The starting design is a 66-residue minibinder against A-type ATP synthase subunit F from Methanococcoides burtonii.

Target: MELAVVGSSEFVTGFRLAGIKKIYEAKSDELESVVTKVLKDSDVGIFVIHEDDFNKLPEILRDTLSESVDPTVVTLGGTGESSNLREKIKQSVGVDLWK

Starting binder: MSRRRRRRLLKKLIKELFVGTNATEAFLSARGMGMSEEEAKEIAKEVIEEAKEIAEKMLKELDEED

The complexes described here are computed models, and every binding outcome is a prediction drawn from them, not a measurement.

The binder's first helix supplies most of the interface. Its L9, L13 and L17 lie against a hydrophobic surface that includes target I46, V74, L85 and I89, while its L10 meets target L97 and W98. Further along, binder A23, T24 and F27 sit on the target helix spanning E10 to A18. Salt bridges flank this stretch, from binder R5 to target D70 and binder R31 to target E10. The binder's second helix adds K41, I48 and M58.

## Candidate 1: L9H

L9H is predicted to be tolerated, without gain, so the starting design remains the incumbent. Leucine rests against target M1, I46 and V93, whereas histidine finds no stable partner. New contacts from binder L10 and L13 may compensate.

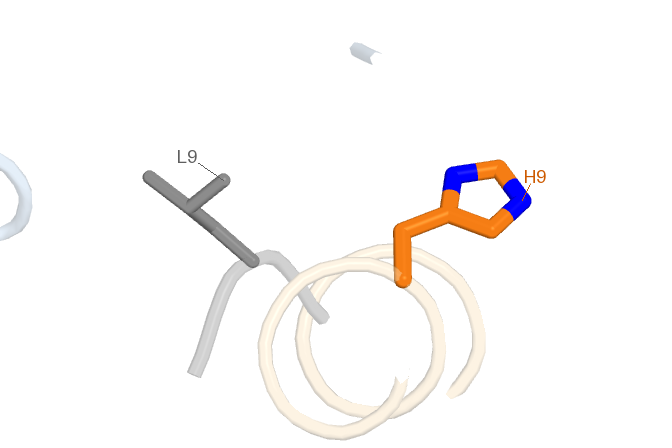
L9H, with the old binder overlaid on the new pose, the old side chain gray and the new orange; target residues, blue in close-ups, are too distant to appear. Each close-up shows one of several predicted models, with close polar atoms joined by dashes; the text counts only contacts that most of the models share.

## Candidate 2: T21I

T21I scores level with the incumbent and is not kept. Isoleucine retains target L76 and adds F15 and L85, fitting company for a nonpolar group. However, the pose shifts and binder K12 loses its salt bridge to target E2, perhaps cancelling any benefit.

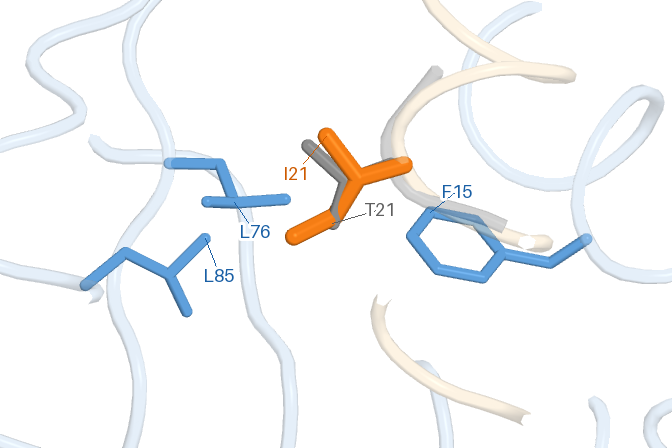
T21I beside target F15, L76 and L85.

## Candidate 3: M1L

M1L leaves predicted binding about the same and is set aside. Although the binder shifts, neither side chain at its N-terminus engages the target consistently.

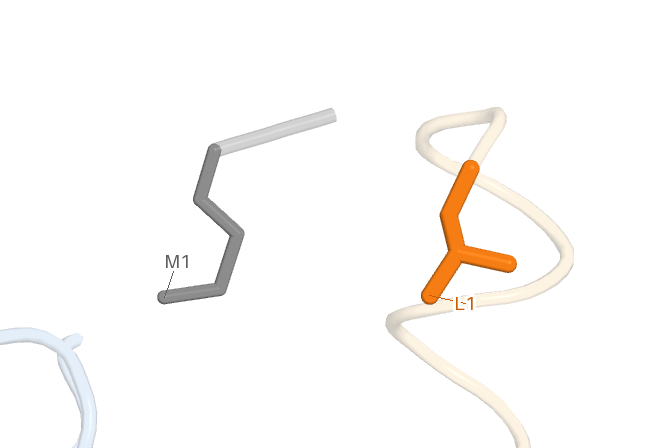
M1L, with the old binder overlaid on the new pose and no target residue in range.

## Candidate 4: L10G

L10G is predicted to improve binding and becomes the incumbent. Leucine lies against target L97 and W98, while glycine only grazes S92 and V93. Binder R6 now reaches target S92, and binder M58 reaches target L97. Glycine usually costs helix stability, but removing the side chain may give the target's C-terminal segment room to settle.

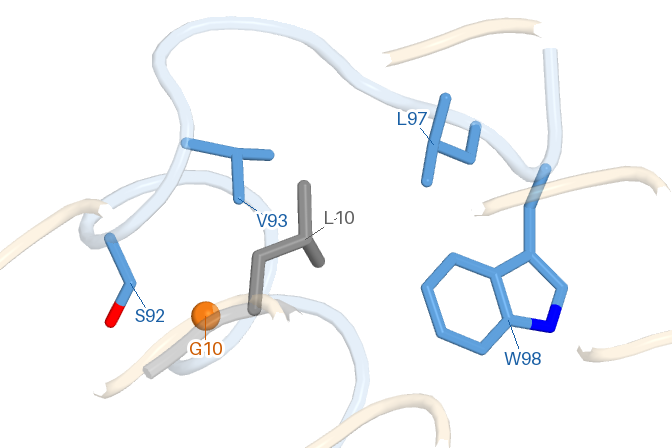
L10G with target S92, V93, L97 and W98.

## Candidate 5: T21I

T21I, now on the G10 background, is predicted to probably impair binding and is dropped. Threonine touches target L76 and L85, and isoleucine adds F15, E81 and I89. Binder L17 loses target L85, however, so the larger residue may be competing with a neighbour.

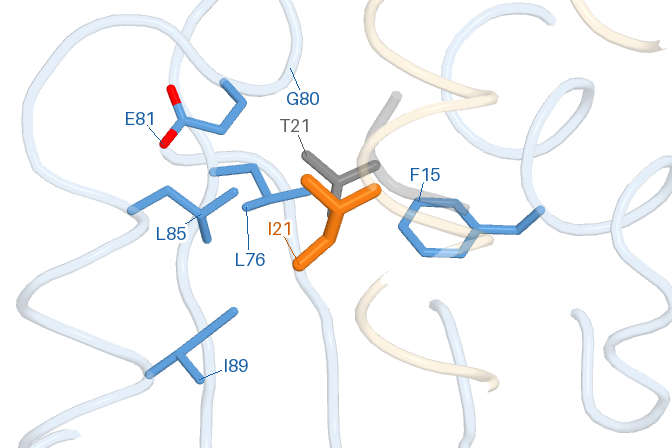
T21I among target F15, L76, G80, E81, L85 and I89.

## Candidate 6: E25H

E25H is predicted to be neutral, and the incumbent stands. Glutamate sits near the like-charged target E81, whereas histidine rests on target T79 and hydrogen-bonds to it. The local chemistry looks more comfortable, but binder F18 and M58 lose contacts with target W98 and L97, a possible offset.

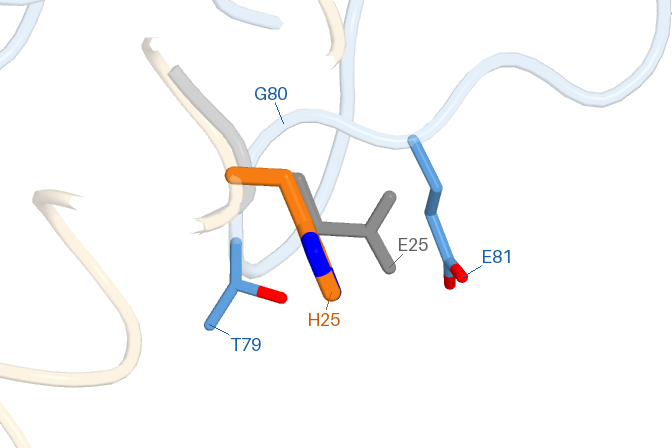
E25H near target T79, G80 and E81.

## Candidate 7: G10A

With G10A, the design is predicted to bind more weakly, so glycine stays. The added methyl presses on target V93 and L97, the pose moves, and the binder R6 and M58 contacts that came with glycine disappear. Since leucine also scores below glycine, this spot seems to need clearance.

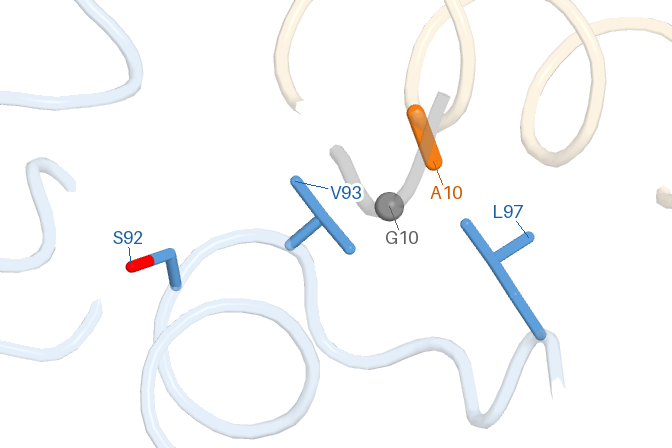
G10A with target S92, V93 and L97.

## Candidate 8: A23Y

A23Y is predicted to be severely damaging and is rejected. Alanine sits over target G14, where the lack of a side chain lets the helices approach closely. Tyrosine keeps that contact and reaches target L17, but binder F27 loses target T13 and binder L17 loses target L3. The ring is probably too bulky for this junction.

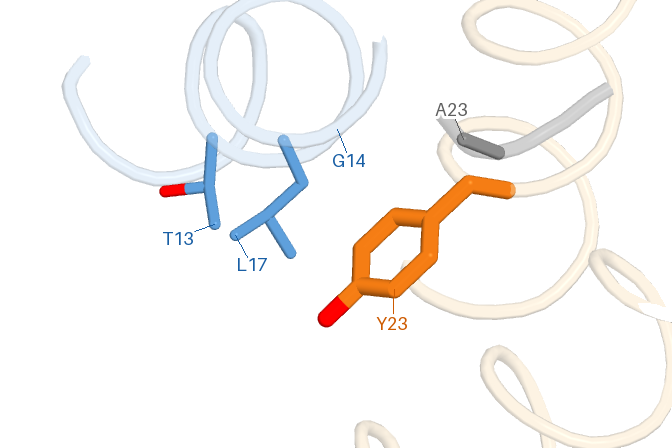
A23Y against target T13, G14 and L17.

## Candidate 9: L9T

L9T probably scores below the incumbent and is not carried forward. In this background leucine spans target M1, I46, T72 and S92, while threonine holds only M1. A shorter, partly polar side chain appears to cover this patch less well.

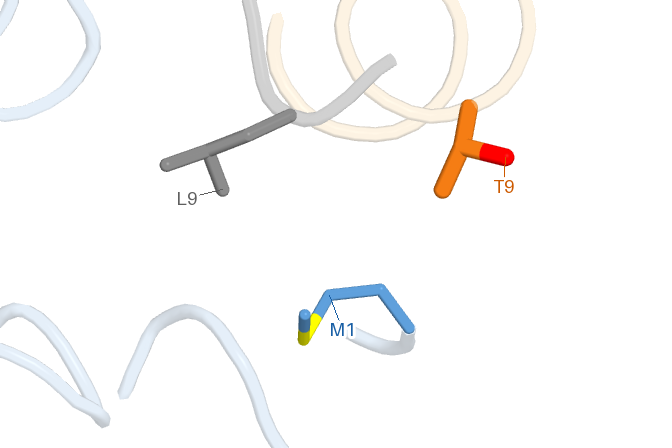
L9T near target M1, with the old binder overlaid on the new pose.

## Candidate 10: F18G

F18G is expected to hurt binding, and phenylalanine is retained. Its ring leans on target W98, whereas glycine makes no lasting contact. Lost aromatic packing is a plausible cause, as is added flexibility in the middle of the helix.

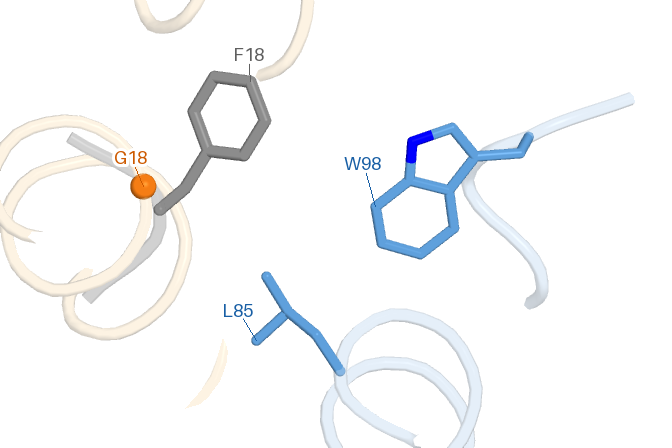
F18G with target L85 and W98.

## Candidate 11: L9A

L9A is predicted to impair binding and is discarded. Leucine's contacts with target M1, I46, T72 and S92 vanish, and in the shifted pose alanine merely brushes V93 and L97. A methyl seems too short to hold this part of the G10 helix in place.

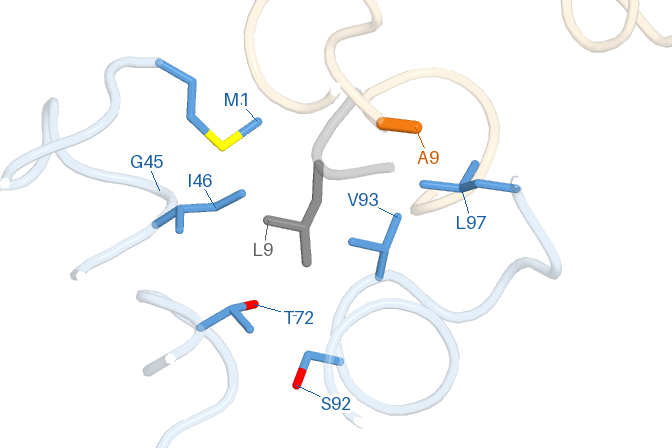
L9A with target M1, G45, I46, T72, S92, V93 and L97.

## Candidate 12: T24A

T24A scores about even with the incumbent, which stays. Threonine contacts target F11 and F15, and alanine keeps only F15. Neither the hydroxyl nor the packing against F11 appears essential here.

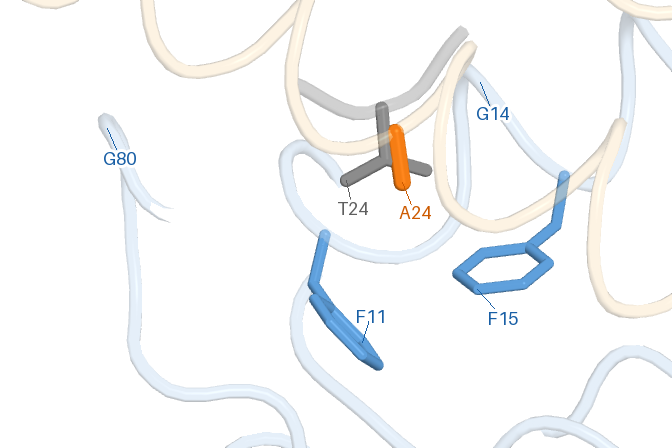
T24A beside target F11, G14, F15 and G80.

## Candidate 13: K12R

The K12R swap is predicted to be tolerated but offers no advantage, so lysine remains. The pose shifts and packing against target E2 and I46 is lost. Arginine still makes the salt bridge to target E2 and the hydrogen bond to the backbone of target M1, which may be enough.

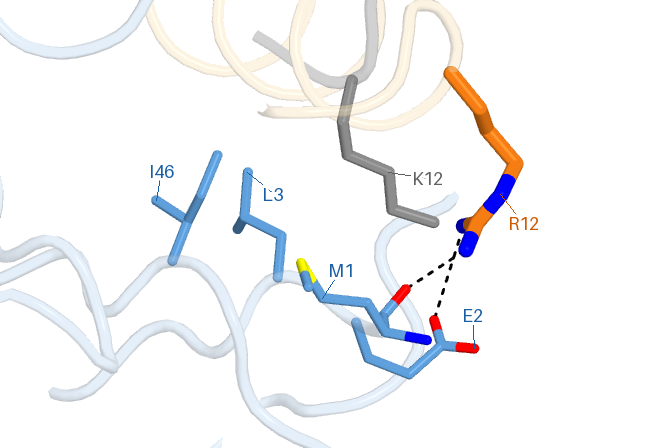
K12R with target M1, E2, L3 and I46.

## Candidate 14: L9I

L9I is predicted to be advantageous and joins L10G in the incumbent. Of leucine's partners, target M1, I46, T72 and S92, isoleucine keeps just I46. Elsewhere, binder K12 gains packing against target M1, and binder T24 hydrogen-bonds to the backbone of target F11. The different branching may seat the helix better, though the local contacts alone do not explain the gain.

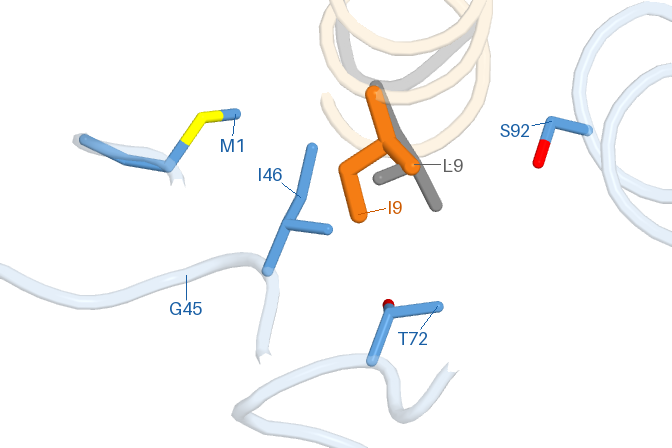
L9I among target M1, G45, I46, T72 and S92.

## Candidate 15: M58A

With M58A, the design is predicted to bind more tightly, and the swap is carried forward. Methionine reaches from the second helix to target L97 and W98, while alanine just skims V95 and L97. Binder I14 and F18 now meet target L97, and binder L62 meets target V95. As at position 10, trimming seems to let the target's tail fit against other hydrophobic residues.

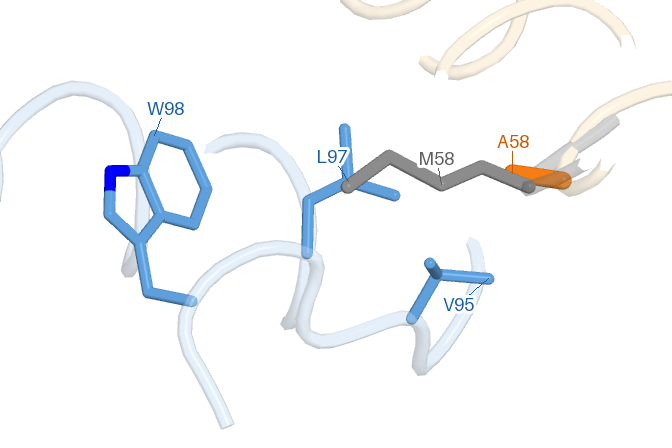
M58A with target V95, L97 and W98.

## Candidate 16: L62I

L62I scores slightly below the incumbent and is not adopted. Both isomers touch target V93 and V95, so these contacts do not account for the difference. Isoleucine's lower helix propensity could contribute.

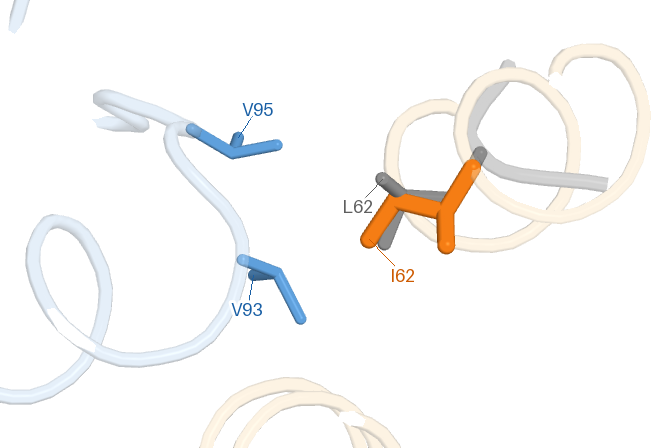
L62I against target V93 and V95.

## Candidate 17: K45R

K45R is expected to hurt binding, leaving the incumbent unchanged. Either side chain, on the second helix, only just reaches target L17. The pose moves and binder R5 loses its salt bridge to target D70, but nothing local explains why.

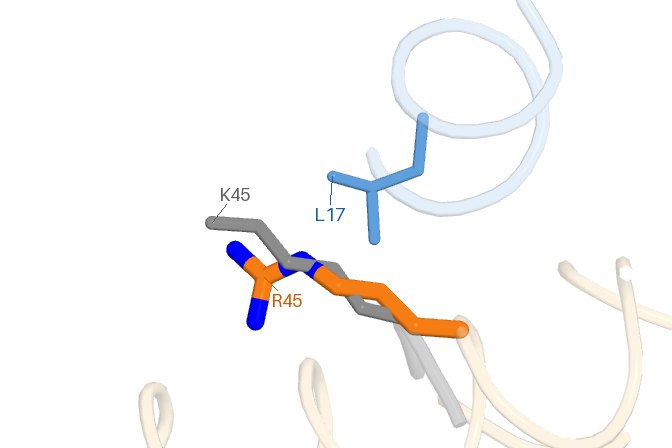
K45R near target L17.

## The final design

The best design combines L9I, L10G and M58A. It scores far above the start, and its interface is modelled with confidence.

Final binder: MSRRRRRRIGKKLIKELFVGTNATEAFLSARGMGMSEEEAKEIAKEVIEEAKEIAEKALKELDEED

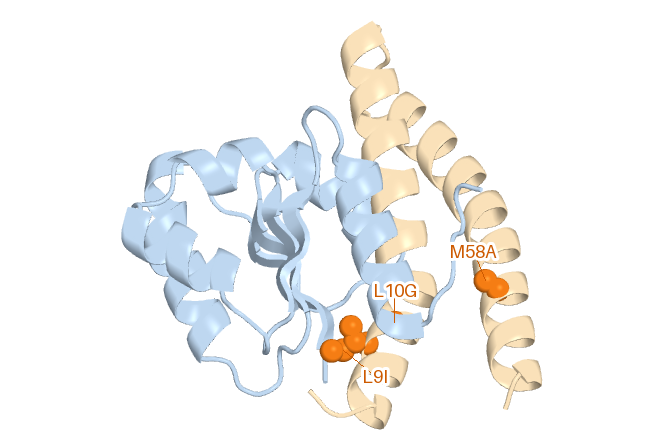
The whole final complex, with the target pale blue, the binder pale orange and side chains that differ from the start as orange spheres.

## What this target wants

The predictions favor a helix with a hydrophobic face, in which binder I9, L13 and L17 cover the surface around target I46, V74 and L85. Binder I14, F18 and L62 hold the target's tail from V93 to W98, and the ring at 18 is worth keeping. Position 9 does best with isoleucine. Once G10 is present, alanine there is unfavorable and threonine probably so, although histidine is tolerated in the starting background.

Basic binder residues at 5, 12 and 31 face target D70, E2 and E10, and either lysine or arginine serves at 12. The roles of binder R5, L13, I14, L17 and R31 rest on modelled contacts alone, since none is swapped.

The models also favor leaving room, with glycine at binder position 10 and alanine at 58 beside the target's tail, and alanine at 23 over target G14. Bulk at these sites is best avoided, especially tyrosine at 23. Extra contacts at binder positions 21 and 25 bring no predicted gain, and the predictions prefer lysine to arginine at 45 and, narrowly, leucine to isoleucine at 62.